# Fitting a nanobody to ribosomal protein uL24

How do you grip a surface where long, positively charged side chains mingle with greasy ones? Charges need partners or water, while hydrocarbon needs a cover of the right shape. That is the problem posed by this site on bacterial uL24, a protein of the large ribosomal subunit.

The target: MAKVHVRKKDTVMIISGKDKGKTGEVLAVMPKVSKVLVSGINIVSKHQKPNKQNMEGGIIRKEAAIYSSKVMLYCEKCKSVTRISHKILEDGTKVRVCKKCGETL

The starting nanobody: QVQLAESGGGLVQPGGSLRLSCSASGGFDDFNSMGWYRQAPGKQRELVASINMLKDGATNYADSVKGRFTISRDNVEKRVYLEMNNLKPEDTAVYYCNAERGFDDYWGQGTQVTVSS

The predicted pose of the binder on its target:
Amino acid sequence: MAKVHVRKKDTVMIISGKDKGKTGEVLAVMPKVSKVLVSGINIVSKHQKPNKQNMEGGIIRKEAAIYSSKVMLYCEKCKSVTRISHKILEDGTKVRVCKKCGETL
Amino acid sequence: QVQLAESGGGLVQPGGSLRLSCSASGGFDDFNSMGWYRQAPGKQRELVASINMLKDGATNYADSVKGRFTISRDNVEKRVYLEMNNLKPEDTAVYYCNAERGFDDYWGQGTQVTVSS
């Protein structure tokens, strides 16, 4: 079973380490290693080999994975990190909501 | 182990003011947030005010207290305050200090605030 508490496209805030307090969108979830990619977070330099689309290659900057324990969902209404709660809508659909304010995440 | 202690509650007349204080030990610099919740008799515990400890100190308030209550922090003394102005009878409740660290919550024992003529 996946143990990651966030999904692709969630807005998260970093709660520990060098990027503490920064926010970003989840780009990918890697459940087997308990890691995530977060837009704008943990940017590293990577050498790209030449290919047909970029004959020179070079250095590119892209996100590297971080442990999922370093992120929590961010609620823009509350301006804080939050945990997930669930709500059943009138049509029976189950949605994730902010535990603090009830806003749909 | 994190311990939270509230003070400053009491009895006040409508329109009055109180300042609650919460001291923290066993943590503070590593909290995600601190805040105040309240629980009136027969009601569920509700968030009153919170302050984001992770970056910019952004604050959030329940709609019922906006403009009357102010949350603030003292990083040196490791305290959080709730300044309550223009108090109303509906503000009567037990007020609890809360701190979040990672995925854990910590709570004080609560302090009674009573607004009555």

Structures and outcomes here are model predictions, so experiments might tell a different story. Numbering is sequential along each chain, with no antibody scheme. Every edit is in the nanobody, and each mutant is compared with the template, the best design so far.

## CDR2 and the salt bridges

What happens with tyrosine in place of Leu54 and phenylalanine in place of Lys55?

Prediction: The mutant scores far below the template. In CDR2, Leu54 lies against the target's Met13, Ile15, Lys20 and Val81, and Lys55 against its Gly21. Two rings may be too bulky, though the mutant has no reliable pose to inspect.

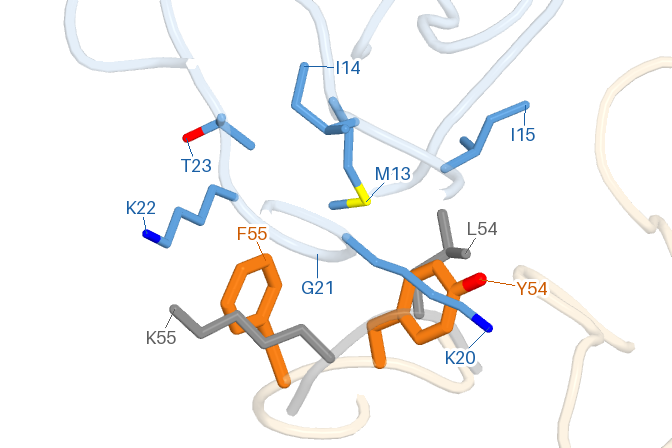
Tyr54 and Phe55 near the target's Met13, Ile15 and Gly21, with old side chains gray, new ones orange and target residues blue. These views use one predicted model apiece and draw its polar contacts as dashes; the description keeps to bonds found in a majority of the models.

How about tyrosine in place of Glu100?

Prediction: It is predicted to bind much worse. This CDR3 glutamate forms a salt bridge with the target's Lys100, which neutral tyrosine cannot reproduce. The binding arrangement becomes uncertain.

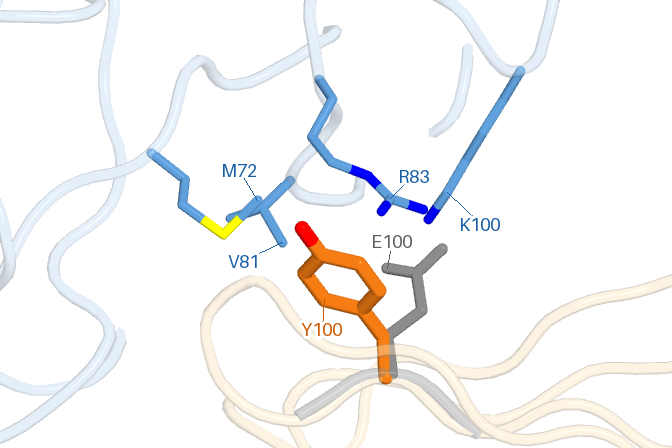
Tyrosine in place of Glu100, overlaid on the earlier pose near the target's Arg83 and Lys100.

What about isoleucine in place of Ser50, with glutamate in place of Asp105?

Prediction: The predicted effect is positive, and both edits enter the template. Ser50 in CDR2 has no lasting contact, whereas isoleucine reaches the target's Lys100, probably suiting its hydrocarbon stem. In CDR3, Glu105 only grazes the target's Arg83, giving up aspartate's salt bridge. Neither edit can be credited alone.

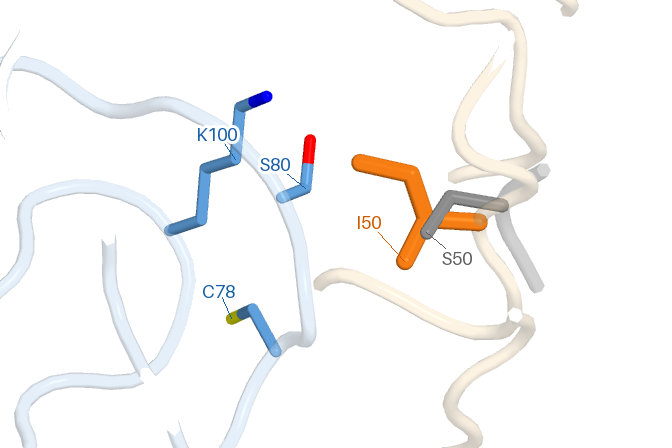
Isoleucine in place of Ser50, beside the target's Cys78, Ser80 and Lys100.

## Where CDR1 and CDR3 meet the target

What follows from methionine in place of Ile50 and leucine in place of Phe103?

Prediction: This pair is far inferior by the score. Methionine still meets the target's Lys100. In CDR3, Phe103 spans the target's His5, Ser69 and Met72, but leucine reaches only Met72, though the backbone hydrogen bond to Arg83 survives. Lost coverage may contribute.

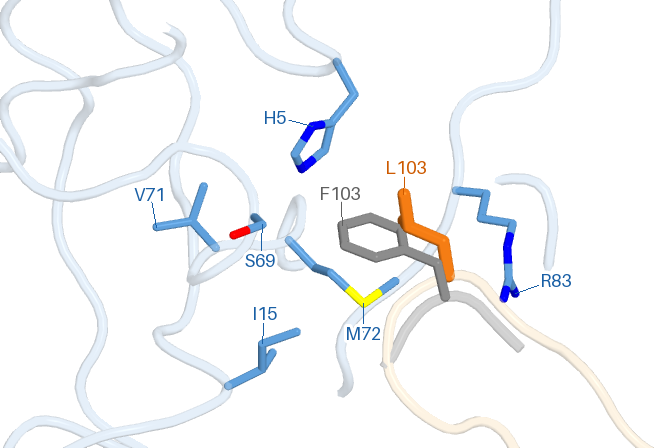
Leucine in place of Phe103, near the target's His5, Ser69 and Met72.

How does tyrosine in place of Asn32 fare?

Prediction: It scores well below the template. This CDR1 position extends its reach from the target's Val81 to Ile15 and Met72, while the binder's Phe103 loses Ser69 and Met72. The two rings may compete for space.

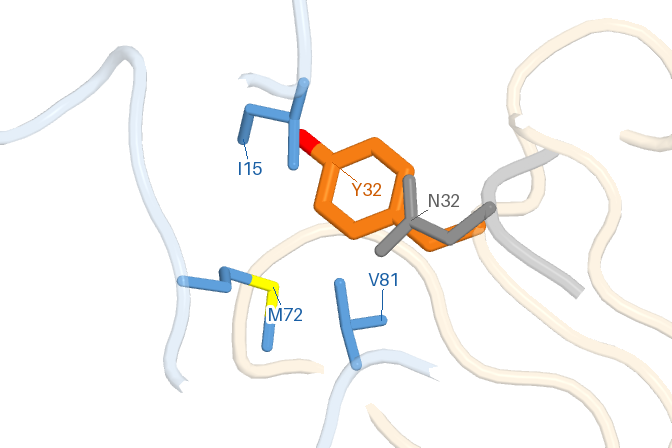
Tyrosine in place of Asn32, by the target's Ile15, Met72 and Val81.

And threonine in place of Ser33, with leucine in place of Phe103?

Prediction: The predicted effect is strongly negative. The hydrogen bond from CDR1 position 33 switches from the target's Lys100 to Ser80, and the binder's Ile50 also leaves that lysine. Of the ring's three partners, leucine retains only the target's His5. Either edit could be responsible.

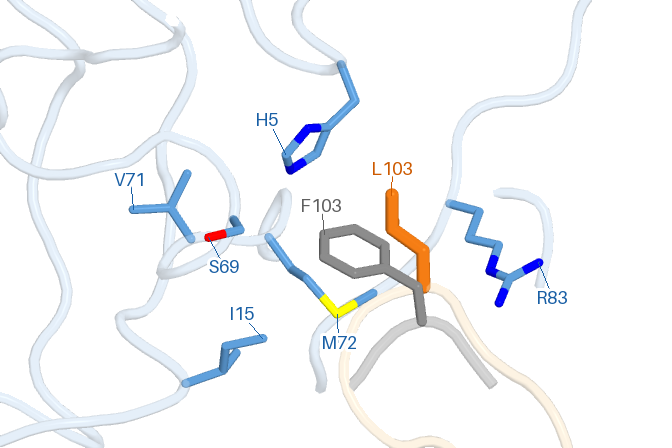
Leucine in place of Phe103, with the target's His5, Met72 and Arg83.

## Polar and nonpolar positions in CDR1 and CDR2

What comes of glutamine in place of Ser33 and threonine in place of Asn52?

Prediction: The mutant is predicted to bind far worse. Ser33 hydrogen-bonds to the target's Lys100, and Asn52 in CDR2 to the backbone of its Lys79. The replacements are polar too, but their reach differs, which may explain why no convincing pose emerges.

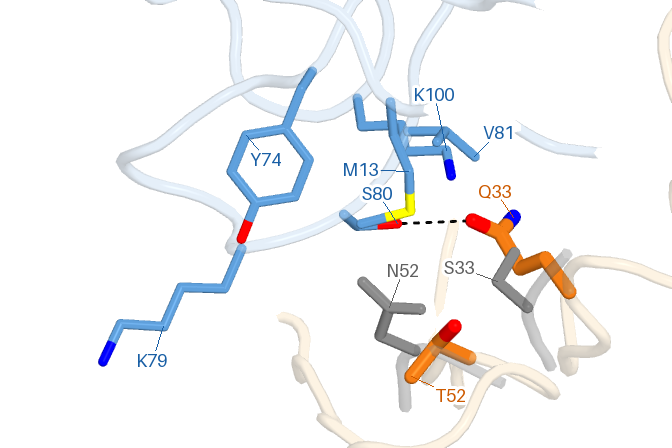
Gln33 and Thr52 replacing serine and asparagine, near the target's Lys79, Ser80 and Lys100.

What about leucine in place of Phe31 and valine in place of Lys55?

Prediction: The pair scores above the template, and both edits are kept. Neither residue at CDR1 position 31 holds a target contact, and valine rests on the target's Gly21 as lysine does. Removing a positive charge near a lysine-rich surface may help, but the contacts leave the gain unexplained.

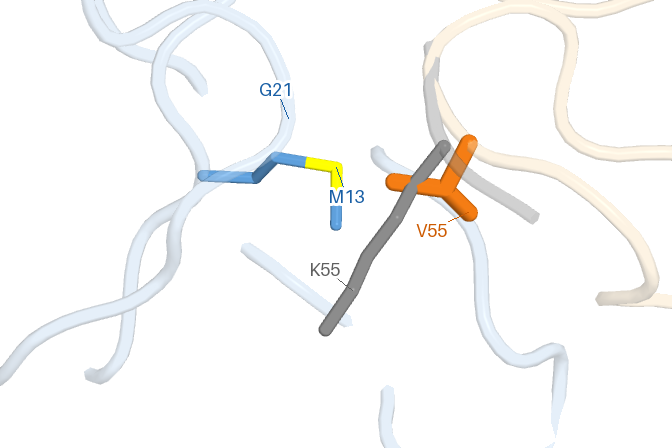
Valine in place of Lys55, beside the target's Met13 and Gly21.

How does valine in place of Asn32 compare?

Prediction: It is superior by the score and becomes the template. Valine keeps the target's Val81 and adds Ile15, apparently suiting these greasy residues without tyrosine's bulk. Elsewhere, the binder's Ser33 gains a hydrogen bond to the target's Ser80, Ile50 reaches Cys78, and Val55 reaches Met13.

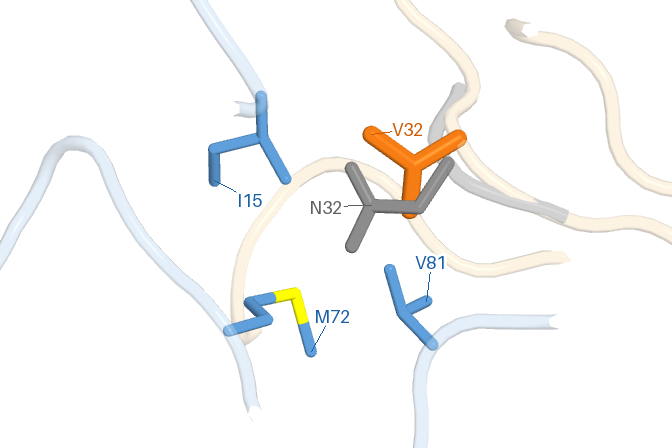
Valine in place of Asn32, near the target's Ile15, Met72 and Val81.

## Along CDR2 and across to CDR3

What does serine in place of Ala58 do?

Prediction: The predicted effect is negative. Either residue at this CDR2 position merely brushes the target's Lys79. The binder's Ser33 loses its bond to the target's Ser80, while framework Asn60 gains one to the backbone of Lys77. That exchange does not clearly explain the decline.

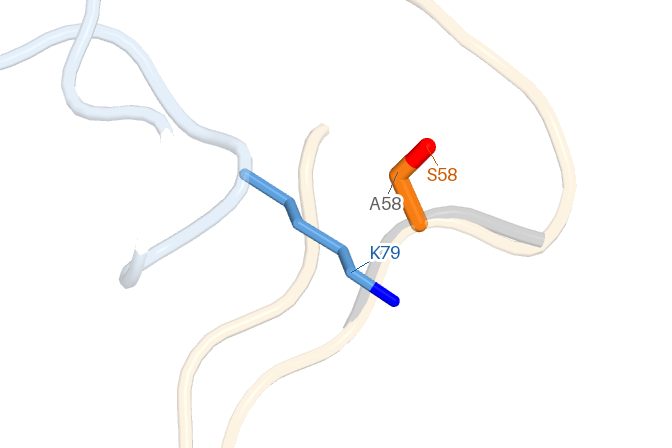
Serine in place of Ala58, next to the target's Lys79.

And aspartate in place of Thr59, with leucine in place of Phe103?

Prediction: This mutant scores below the template. CDR2 position 59 stays at the fringe of the target's Cys78 and Lys79, forming no salt bridge. Leucine again loses the target's His5 and Ser69. All three Leu103 mutants fall behind, which suggests the ring matters, although each carries a second edit.

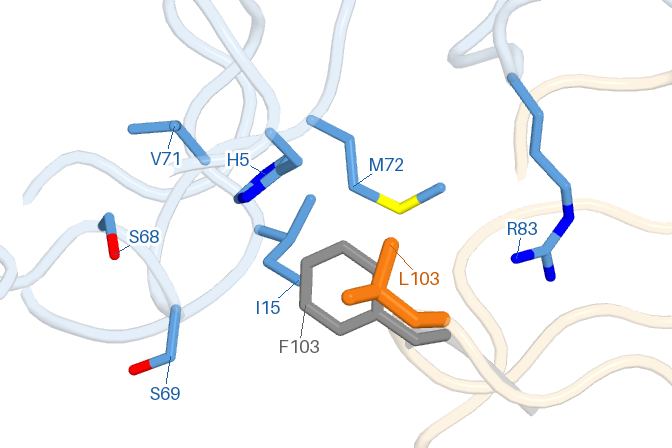
Leucine in place of Phe103, among the target's His5, Ser69 and Met72.

What happens with phenylalanine in place of Val55?

Prediction: It is predicted to bind much worse. The ring keeps the target's Gly21 but loses Met13, and the binder's Ser33 lets go of the target's Ser80. Perhaps the extra bulk shifts the fit.

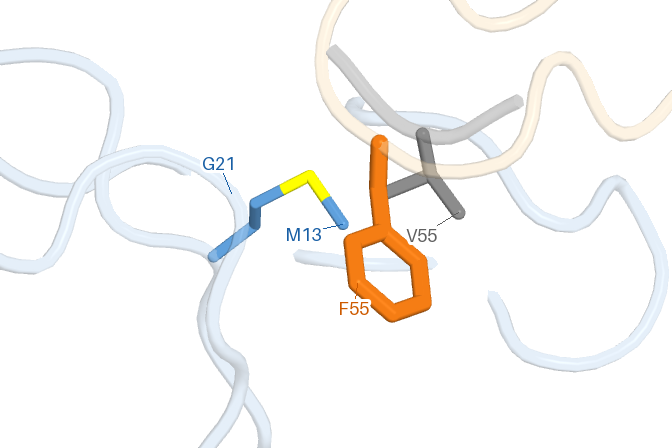
Phenylalanine in place of Val55, by the target's Met13 and Gly21.

How about tyrosine in place of Asp104?

Prediction: The score is essentially level, so the template stays. Both residues hardly reach the target's Arg83, suggesting that this CDR3 position contributes little.

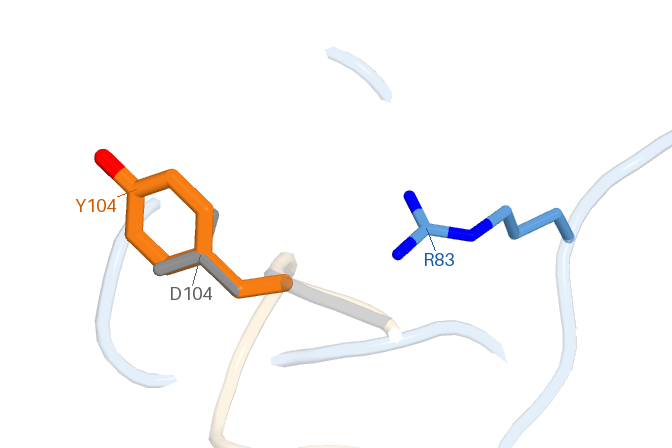
Tyrosine in place of Asp104, near the target's Arg83.

What follows from methionine in place of Asn52?

Prediction: The predicted effect is large and negative. Methionine touches the target's Met13, Ser80 and Val81 but gives up the hydrogen bond to the Lys79 backbone. The binder's Ser33 also loses both its hydrogen bonds. Extra packing seems a poor substitute for this polar network.

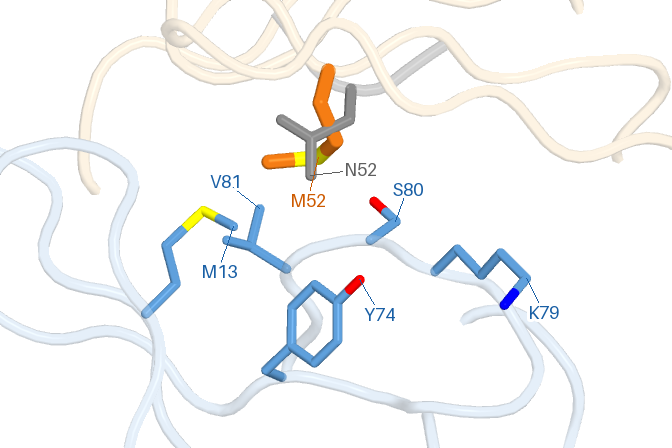
Methionine in place of Asn52, with the target's Met13, Lys79, Ser80 and Val81.

## The nonpolar patch and its neighbors

What about leucine in place of Val32 and lysine in place of Leu54?

Prediction: The mutant is far inferior by the score. Val32 and Leu54 both cover the target's Ile15. One edit adds bulk there, and the other puts a positive charge near the target's Lys20. Either might disturb binding, but the pose is too uncertain to tell.

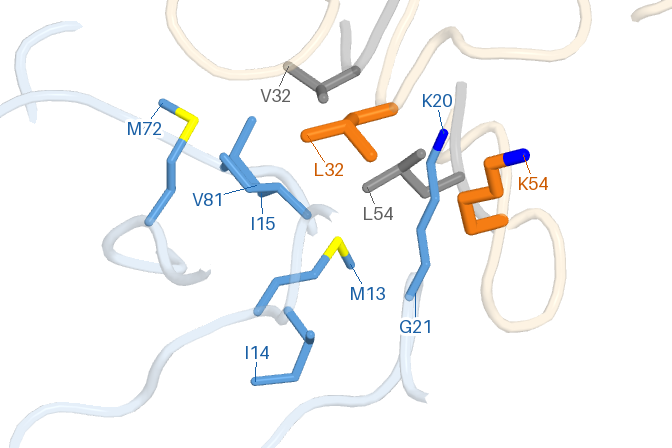
Leu32 and Lys54 replacing valine and leucine, around the target's Ile15, Lys20 and Val81.

How do asparagine in place of Val32 and serine in place of Ile50 fare?

Prediction: Restoring these starting residues scores below the template. Asparagine loses the target's Ile15, and serine loses Cys78 and Lys100, consistent with both positions favoring nonpolar side chains.

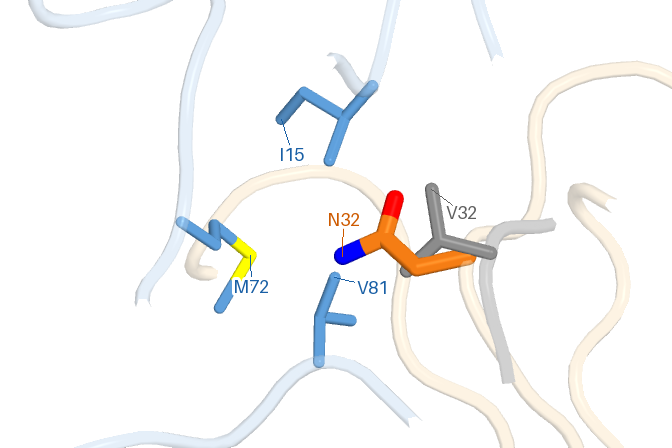
Asparagine in place of Val32, near the target's Ile15 and Val81.

What comes of phenylalanine in place of Asn52 and alanine in place of Phe103?

Prediction: The pair is predicted to bind far worse, with no dependable pose. It removes both the amide that bonds to the target's Lys79 backbone and the ring covering its His5, Ser69 and Met72. Their separate costs are unknown.

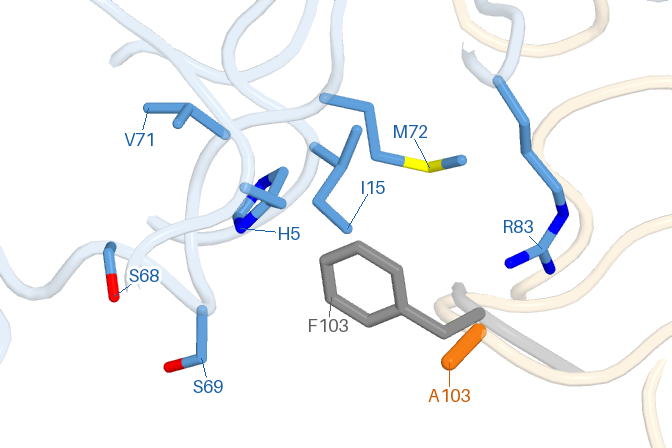
Alanine in place of Phe103, overlaid on the earlier pose near the target's His5, Ser69 and Met72.

And tyrosine in place of Val55?

Prediction: It scores far below the template. Tyrosine retains the target's Met13 and Gly21, so lost contacts cannot explain this. Together with phenylalanine's result, it suggests that rings fit poorly here.

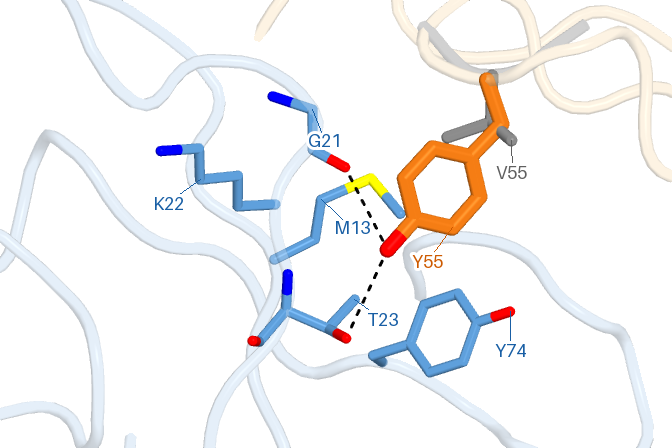
Tyrosine in place of Val55, beside the target's Met13 and Gly21.

## What this surface asks of a binder

The best design carries Leu31, Val32, Ile50, Val55 and Glu105. It scores far above the starting nanobody, and its interface is predicted with confidence.

Its sequence: QVQLAESGGGLVQPGGSLRLSCSASGGFDDLVSMGWYRQAPGKQRELVAIINMLVDGATNYADSVKGRFTISRDNVEKRVYLEMNNLKPEDTAVYYCNAERGFDEYWGQGTQVTVSS

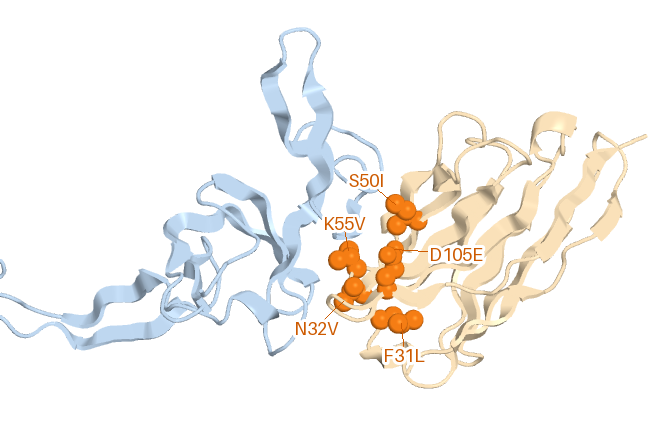
The final complex, with the target pale blue, the binder pale orange and side chains that differ from the start as orange spheres.

The predictions favor modestly sized nonpolar side chains on the binder: Val32 against the target's Ile15 and Val81, Leu54 against Met13, Ile15 and Lys20, Val55 against Met13 and Gly21, and Ile50 against Cys78 and Lys100. They also appear to favor a ring at binder position 103, spanning the target's His5, Ser69 and Met72. Support for positions 50, 54 and 103 comes only from paired edits.

The favored polar contacts run from the binder's Ser33 to the target's Ser80 and Lys100, from Asn52 to the Lys79 backbone, and from Glu100 to Arg83 and Lys100. The predictions argue against rings at binder positions 32 and 55, and against trading Asn52's hydrogen bond or Glu100's charge for bulk, even when the larger side chain touches more of the target.